User: The target is UPF0337 protein YjbJ from Enterobacteriaceae.

Target sequence: MNRDEAGGNWKQFKGKVKEQWGKLTDDDMTVIEGKRDQLVGKIQERYGYEKDQADKEVTDWESRNDYRW

Starting antibody Fv: VH: EVQLVESGGALVQPGRSLRLSCAASGFTFSNSESHWVRQAPGKGLEWVSGIYGTLGFTGYADSVKGRFTISRDNAKNSLYLQVNSLRAEDTALYYCVKDYYSYDSDTDTTFKSSYWGQGTLVTVSS VL: DIVMTQFPLSLPVTPGEPASISCRSSQSLGHSDGNALVDWYLQKPGQSPQLLIYLVSNRASGVPDRFSGSGSGTDFTLKISRVEAEDVGVYYCMQSTGRKTFGQGTRLEIK

Computed backbone of the complex, before any changes:
């Protein structure tokens, strides 16, 4: 994957994440940086989910969007 | 036009139960958050419960935890609150609330809409 | 739970004058760039609450630009640059980091 493809993937990733989890802020997106474990952690923080609940939400979202990290 | 209509509020004795309903009409996005917010007569707003995410995870205020149960039926576009073991301090107008976020990637802008019903009155009195 | 404390609780205003309502949270809600989950609502007499401001400073659809929000950390402010008669009602701040909590409300009245 070249730099431009990685840049486009990040923009698409950020957009899909913010569409799904509207409570995530721009600062949250910077911390996440496209990393699954960081996304799970921020969902826990903003939504008050337990870790396994946030993990299940991300897994369901991956499946629905055919997304891989 | 999105409309939310609550029902099920009544005058009841302490210790009784009620089932509150909220029917949404018009277009409602599947990724919305759904909440119950109550307002005792002459008092401020108090969040009661919420249901979120595709899997329907729930949250409750400490004052109602263990007594109230939120649920939803996405096919009927409806939200419910089972209110058990009612106490005098549960007397309030109960609002159904739906929050929706939309994101425009071209402008990198998040928009929020918050839809509220007119409320259904629960009165708990001896 | 995060406690939201509003000041003042009663706000009499002369029409055309500015108004300012403060909200303080019991713990930090976000970063210095204003990315906190803090909203402001107005409940006009006899009406359901309506969203005015979300994410600290974004105006909801149809909200006049005389309303503005700001703040970070624990301190958040709603300002009305020139109060109009239609602005009468009770203003609530609300945070939604985790479970939602509302401030006590600020009653804005025309004096």
């Amino acid at each position: 994957m070249n730099r431009d493809e990685a840049g486009g993937n990040w923009k698409q990733f950020k957009g899909k994440v913010k569409e799904q989890w509207g409570k995530l802020t721009d600062d949250d997106m910077t911390v996440i940086e496209g990393k699954r474990d960081q996304l799970v952690g921020k969902i826990q923080e903003r939504y008050g989910y337990e870790k396994d609940q946030a993990d299940k939400e991300v897994t369901d979202w991956e499946s629905r969007n055919d997304y891989r990290w | 036009e999105v409309q939310l209509v609550e029902s099920g509020g009544a005058l009841v004795q302490p210790g009784r139960s009620l089932r509150l309903s909220c029917a949404a009409s018009g277009f409602t996005f599947s990724n919305s958050e759904s909440h119950w917010v109550r307002q005792a007569p002459g008092k401020g707003l108090e969040w009661v419960s919420g249901i979120y995410g595709t899997l329907g995870f729930t949250g409750y205020a400490d004052s109602v935890k263990g007594r109230f149960t939120i649920s939803r039926d996405n096919a009927k576009n409806s939200l419910y609150l089972q209110v058990n073991s009612l106490r005098a301090e549960d007397t309030a107008l109960y609002y159904c609330v739906k929050d929706y976020y939309s994101y425009d990637s071209d402008t990198d802008t998040t928009f929020k809409s918050s839809y509220w019903g007119q409320g259904t009155l629960v009165t708990v009195s001896s | 739970d995060i406690v939201m404390t509003q000041f003042p609780l009663s706000l009499p205003v002369t029409p055309g004058e500015p108004a300012s309502i403060s909200c303080r949270s019991s713990q930090s809600l976000g970063h210095s760039d204003g990315n906190a989950l803090v909203d402001w609502y107005l409940q006009k007499p006899g009406q359901s609450p309506q969203l005015l401001i979300y994410l600290v400073s974004n105006r909801a659809s149809g909200v006049p630009d005389r309303f503005s929000g700001s703040g970070s950390g624990t301190d958040f402010t709603l300002k009305i640059s020139r109060v109009e008669a239609e602005d009468v009602g009770v203003y609530y701040c609300m945070q939604s980091t985790g479970r939602k909590t509302f401030g006590q409300g600020t009653r804005l009245e025309i004096k």

Both the complexes and the binding outcomes discussed here are computed, not measured.

Numbering sequentially along the heavy (H:) and light (L:) chains, with target residues unprefixed, what do H:D108->R and L:L37->I do?

Expert: Predicted binding is about the same. In CDR-H3, H:D108 sits near the like-charged D26; arginine removes that pairing but only grazes D26. In CDR-L1, isoleucine rests against K23 and R46 just as leucine does. Elsewhere, new contacts with Q20 come with L:D33 approaching the acidic D28. The starting antibody remains the working design.

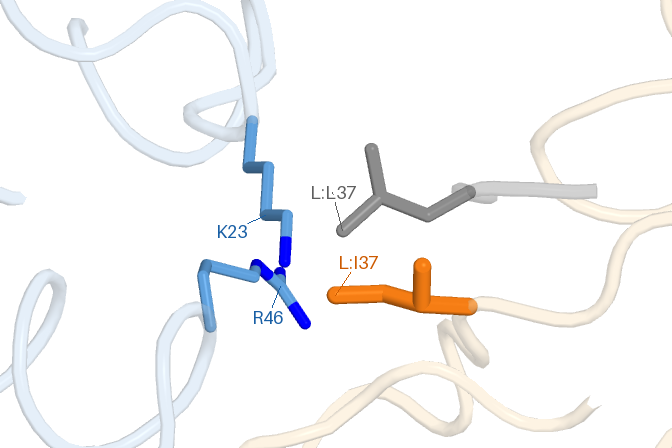
L:L37->I beside K23 and R46, with the old side chain gray, the new one orange and target residues blue. Here and below, any dashes link polar atoms that lie close in one sampled model; the description keeps to bonds found in a majority of the models.

User: What about H:L55->G with H:D99->F?

Expert: Predicted binding is much weaker, and the mutant has no reliable placement on the target. H:L55, in CDR-H2, lies against K56, E57 and D60, and glycine has no side chain to cover that helix surface. H:D99 has no steady target contact, but a bulky ring there could disturb CDR-H3. Either change may be responsible.

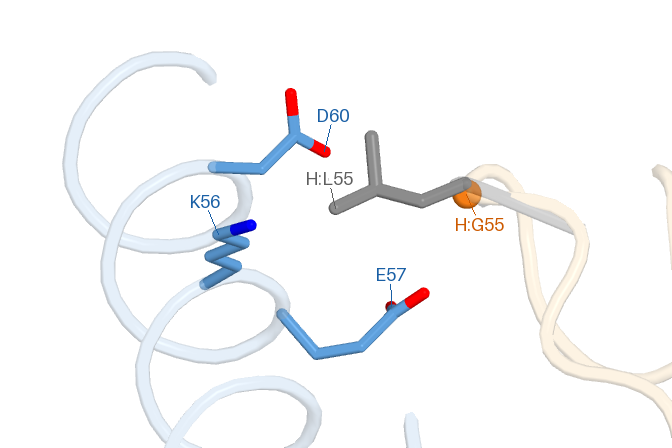
H:L55->G laid onto the earlier pose, near K56, E57 and D60.

User: How does H:G53->N fare alongside H:Y101->E?

Expert: This pair makes predicted binding far weaker, with no dependable pose. H:G53 in CDR-H2 only skims Y49 and E57, while H:Y101 in CDR-H3 lies against G22 and K23. Glutamate might seem a good partner for lysine, but it gives up the ring's broad surface. Asparagine could also crowd its site.

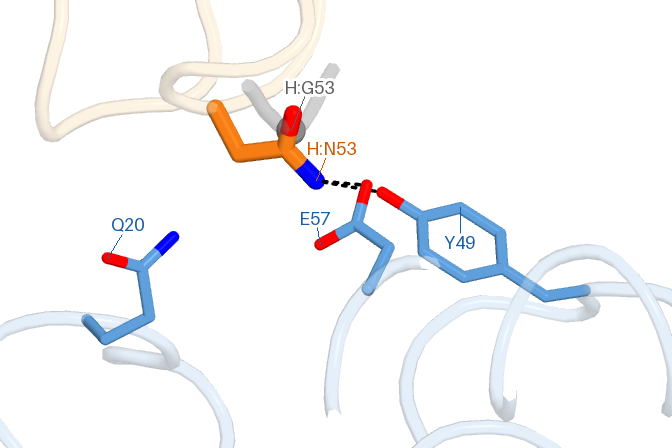
H:G53->N with Q20, Y49 and E57.

User: And H:N31->G plus H:T54->R?

Expert: Predicted binding is essentially unchanged. Position H:31 in CDR-H1 makes only glancing contact as either residue. H:T54 has a backbone hydrogen bond to E57; arginine instead forms a salt bridge with D60, but also lies against the positive R64. The attraction and repulsion may offset each other.

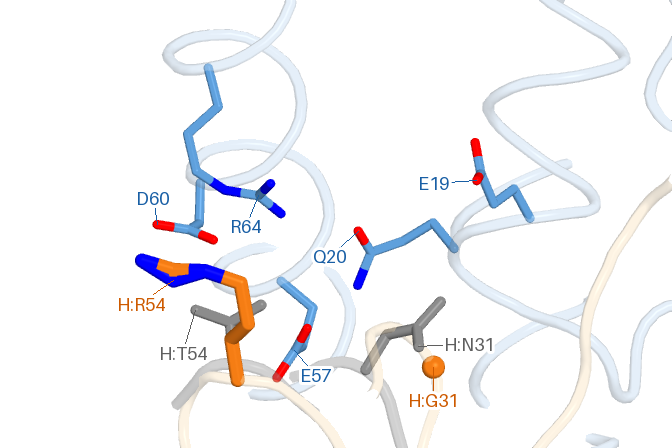
H:T54->R and H:N31->G with E19, Q20, E57, D60 and R64.

User: What happens with H:F57->D and L:D33->Q?

Expert: Predicted binding weakens sharply, and the model finds no convincing complex. H:F57 in CDR-H2 covers Y49, Q53 and E57, so aspartate would replace a ring with a negative charge beside a glutamate. That looks more costly than neutralizing L:D33, which sits in CDR-L1 against the acidic D27, though the changes are not separated.

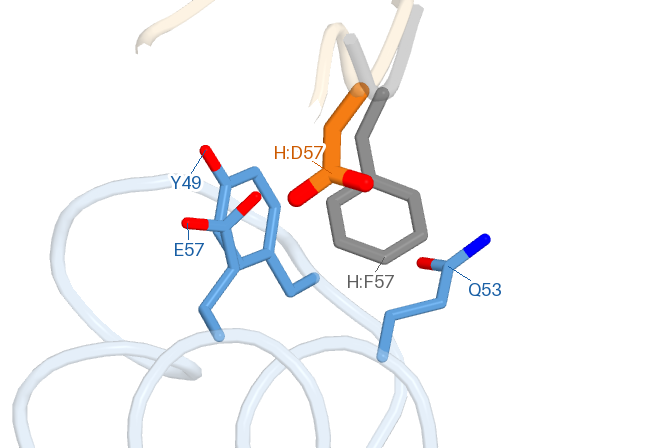
H:F57->D laid onto the earlier pose, near Y49, Q53 and E57.

User: Suppose L:D33->S is combined with L:L37->I?

Expert: Predicted binding holds level. Serine removes the like-charge pairing with D27 and hydrogen bonds to D28, K42 and, through backbone, T25. Isoleucine again keeps the K23 and R46 contacts. L:S96 gains a hydrogen bond to K23, while L:N35 loses contact with T25. The tidier chemistry brings no net gain, so the working design stands.

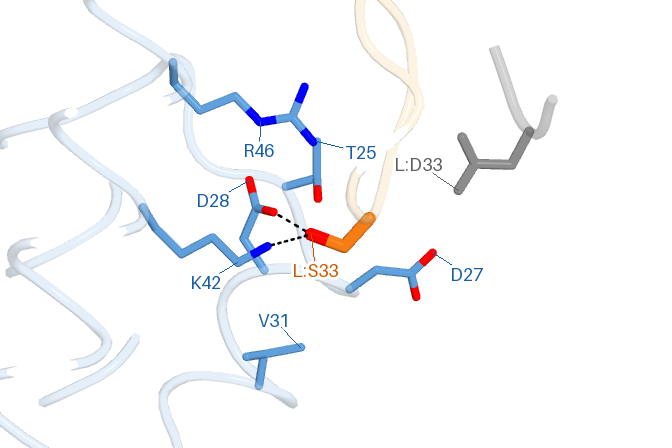
L:D33->S with the old binder laid onto the new pose, near T25, D27, D28 and K42.

User: What comes of H:F57->Y with L:T97->N?

Expert: Predicted binding is stronger, and this mutant becomes the working design. In CDR-L3, L:T97 only brushes E45 and R46, whereas asparagine hydrogen bonds to R46. Tyrosine at H:57 keeps Y49 and Q53 but loses E57, and H:L55 loses D60. The new bond is a plausible source of the gain, although both changes are carried forward together.

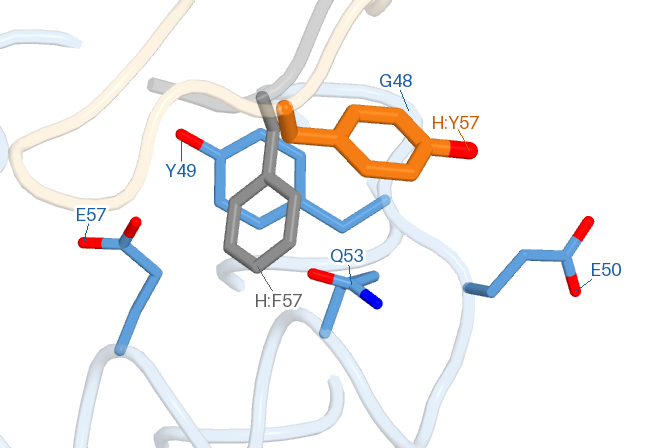
H:F57->Y with G48, Y49, E50, Q53 and E57.

User: From there, what about H:L55->G and H:Y57->F?

Expert: The result is weaker predicted binding, and the pose shifts. Glycine loses leucine's contacts with K56 and E57, including the backbone hydrogen bond. The restored phenylalanine meets E57 instead of Y49 and Q53. Both mutants with glycine at H:55 fall behind, suggesting that a side chain there helps seat the loop.

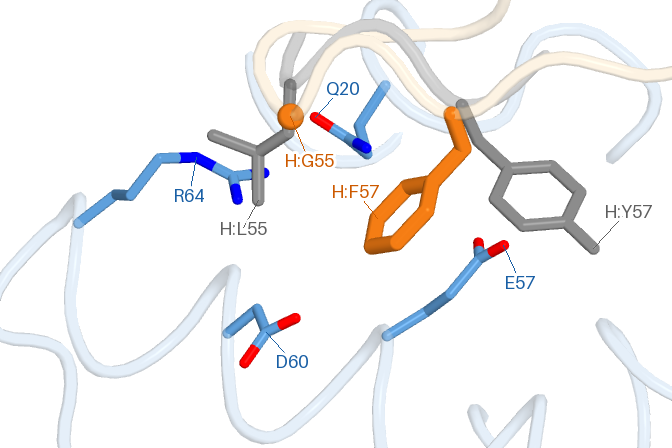
H:Y57->F and H:L55->G with the old binder laid onto the new pose, near Q20, E57, D60 and R64.

User: How do H:E33->N and H:L55->V turn out?

Expert: Predicted binding is far weaker, with no trustworthy pose. H:E33 in CDR-H1 forms a salt bridge with K23, which neutral asparagine cannot make. Valine is shorter than leucine and may not reach as well across K56 and E57. Either loss could matter.

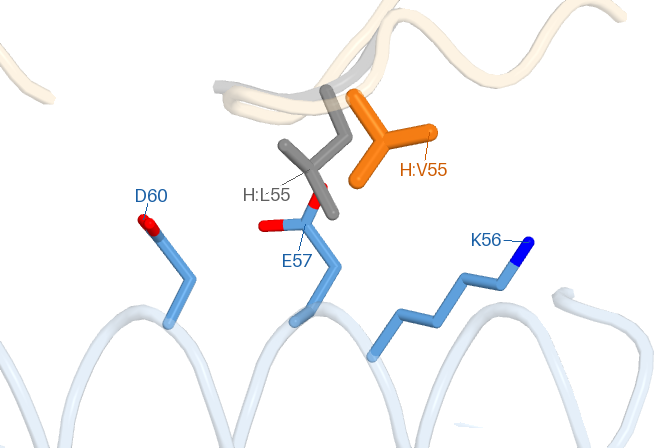
H:L55->V with K56, E57 and D60.

User: And H:N31->L together with H:E33->Y?

Expert: Here too predicted binding is much weaker and the placement uncertain. H:N31 makes only light contact with E19 and Q20, while tyrosine at H:33 puts an uncharged ring where K23 has its salt-bridge partner. Both replacements of H:E33 accompany a large drop, which points to that charge, though neither is tested alone.

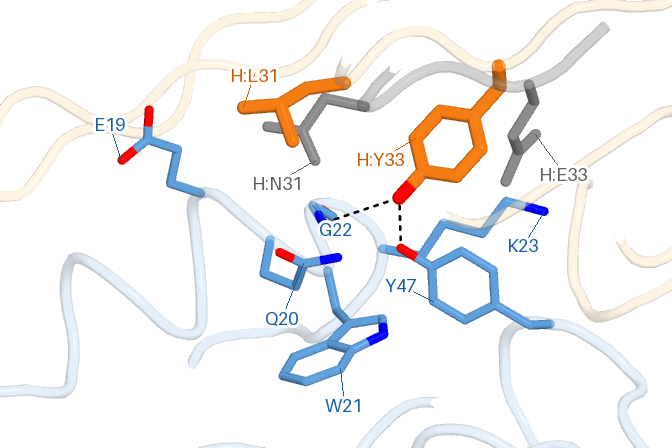
H:E33->Y and H:N31->L with E19, Q20, G22, K23 and Y47.

User: What is the effect of L:N97->Q and L:G98->L?

Expert: They give weaker predicted binding. The longer glutamine only grazes R46, losing asparagine's hydrogen bond. L:G98 bonds backbone to backbone with R46, whereas leucine has no steady target contact. Glycine probably allows a close approach or backbone shape that leucine cannot match.

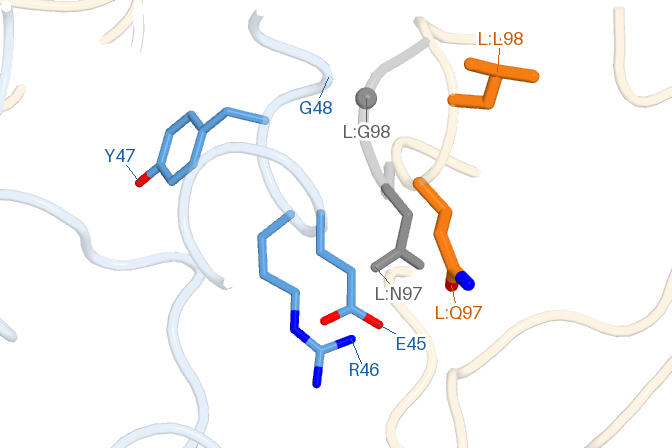
L:G98->L and L:N97->Q with E45, R46, Y47 and G48.

User: What about H:Y103->A with L:S96->D?

Expert: Predicted binding comes out weaker. H:Y103 in CDR-H3 spans G15, K18 and E19 on a target helix, and alanine keeps only K18. In CDR-L3, aspartate trades serine's backbone hydrogen bond to K23 for a salt bridge. L:D33 pairs with R46 but nears D28, and L:N97 loses its bond to R46. The new salt bridges apparently fail to repay these losses.

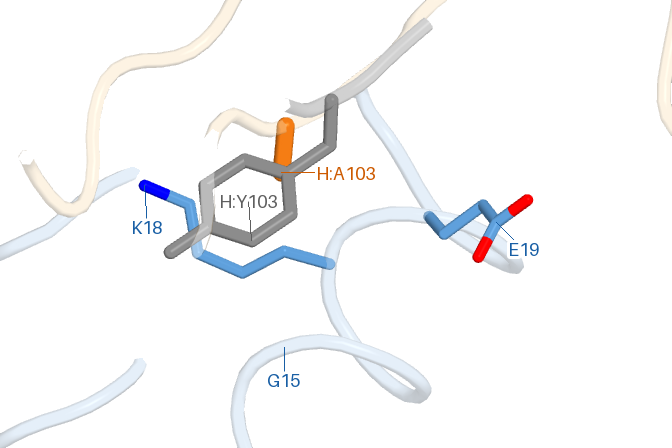
H:Y103->A with G15, K18 and E19.

User: How does H:L55->F do with H:Y57->F?

Expert: This mutant shows stronger predicted binding and becomes the working design. Phenylalanine at H:55 keeps leucine's contacts and also reaches D60, while H:F57 regains E57 alongside Y49 and Q53. The same H:57 reversal falls behind when paired with glycine at H:55, so that position distinguishes the two mutants. A broad ring probably suits the nonpolar stems of the helix's charged side chains.

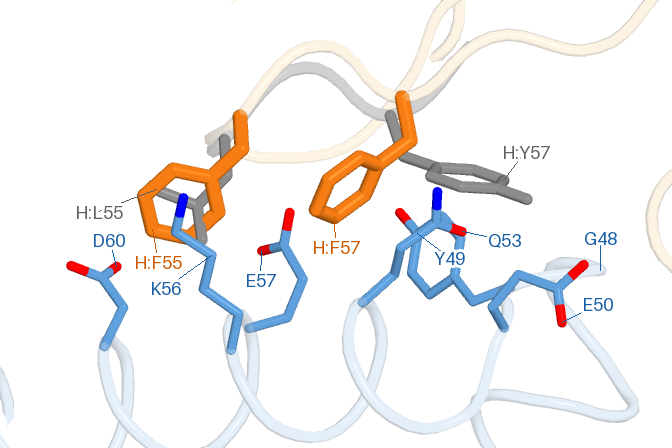
H:Y57->F and H:L55->F with Y49, Q53, K56, E57 and D60.

User: And H:G53->K with H:F57->G?

Expert: Predicted binding is weaker. Lysine reaches Q20 and hydrogen bonds to its backbone, but glycine at H:57 leaves Y49 and Q53 nearly uncovered and loses E57. H:T54 and H:F55 also lose their hydrogen bonds to E57. New contacts with Y47 and E45 seem too little to replace the ring.

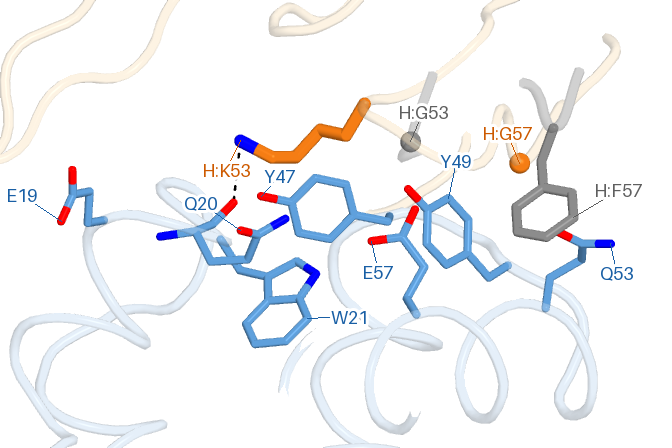
H:F57->G and H:G53->K with Q20, Y49, Q53 and E57.

User: What do H:G53->S and L:K100->L do?

Expert: They make predicted binding stronger, and both enter the working design. Serine's small hydroxyl hydrogen bonds to E57, which glycine only skims, while H:T54 and H:F55 give up their hydrogen bonds to it. Position L:100 in CDR-L3 has no steady target contact before or after. It could act indirectly, so the contacts do not settle which change helps.

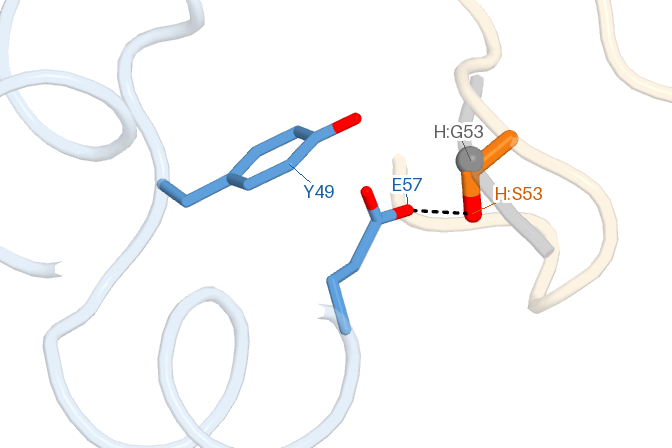
H:G53->S with Y49 and E57.

User: What happens with H:F29->S and L:L37->Q?

Expert: Predicted binding is much weaker, and the pose moves. Glutamine bonds to the R46 backbone but loses leucine's nonpolar contact with K23 and R46. H:F29 has no steady target contact, yet such a ring commonly supports CDR-H1 from within, so serine may loosen the loop. Despite new polar contacts elsewhere, H:F57 loses E57 and L:S32 loses its hydrogen bonds to D27.

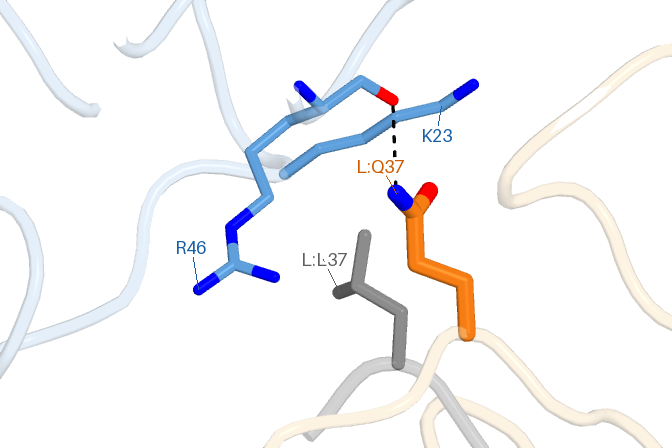
L:L37->Q with K23 and R46.

User: How about H:Y52->L with L:S96->D?

Expert: Predicted binding barely moves, so the working design stays. In CDR-H2, leucine rests against Y49 as tyrosine does. Aspartate again forms a salt bridge with K23, while L:N97 swaps its R46 bond for a backbone bond with G48. Since aspartate is tolerated here, H:Y103->A looks the likelier cause of the earlier drop, although the backgrounds differ.

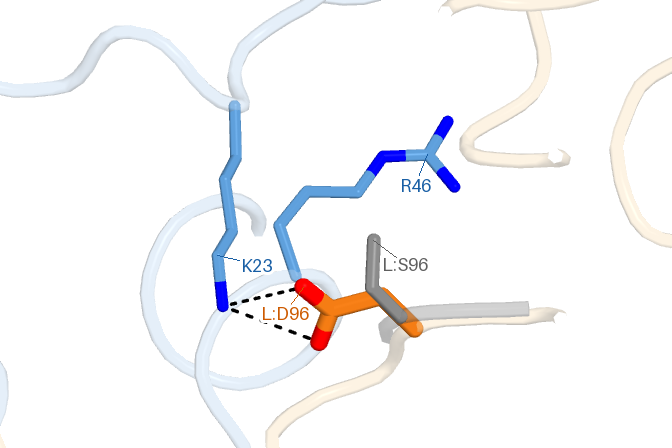
L:S96->D with K23 and R46.

User: Which design comes out best, and what does this target want?

Expert: The best carries H:G53->S, H:L55->F, L:T97->N and L:K100->L, with H:57 back to phenylalanine. Its predicted binding is much stronger than the starting antibody's, and its interface is confidently modelled.

Final design: VH: EVQLVESGGALVQPGRSLRLSCAASGFTFSNSESHWVRQAPGKGLEWVSGIYSTFGFTGYADSVKGRFTISRDNAKNSLYLQVNSLRAEDTALYYCVKDYYSYDSDTDTTFKSSYWGQGTLVTVSS VL: DIVMTQFPLSLPVTPGEPASISCRSSQSLGHSDGNALVDWYLQKPGQSPQLLIYLVSNRASGVPDRFSGSGSGTDFTLKISRVEAEDVGVYYCMQSNGRLTFGQGTRLEIK

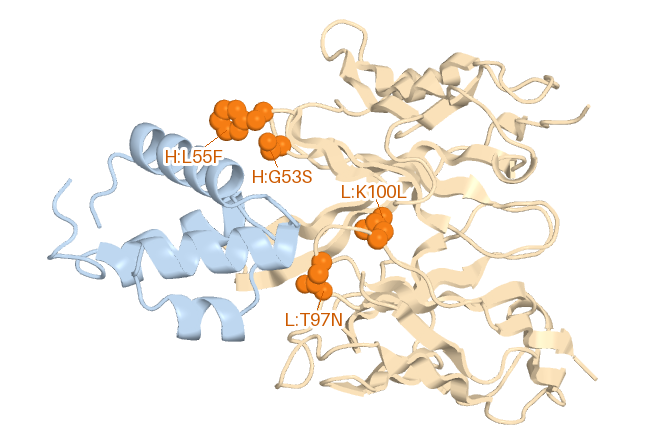
The whole final complex, with the target pale blue, the binder pale orange and side chains that differ from the start as orange spheres.

The predictions favor aromatic rings at H:55 and H:57, covering Y49 and the helix from Q53 to D60, with a small hydrogen-bonding serine at H:53 facing E57. Around K23, they favor the acidic H:E33, the ring of H:Y101 and leucine or isoleucine at L:37. R46 suits the short amide of L:N97 and the backbone of L:G98, while H:Y103 covers G15, K18 and E19. L:S32 and H:S105 add hydrogen bonds to D27 and E19, though neither is varied.

Because the changes come in pairs, these preferences are inferences. They argue against shrinking the contact rings, placing an acid at H:57, removing the charge at H:33, adding bulk at L:98 or stripping the supporting ring at H:29. New salt bridges and relief of like charges bring no clear predicted gain here, so keeping close side-chain coverage comes first.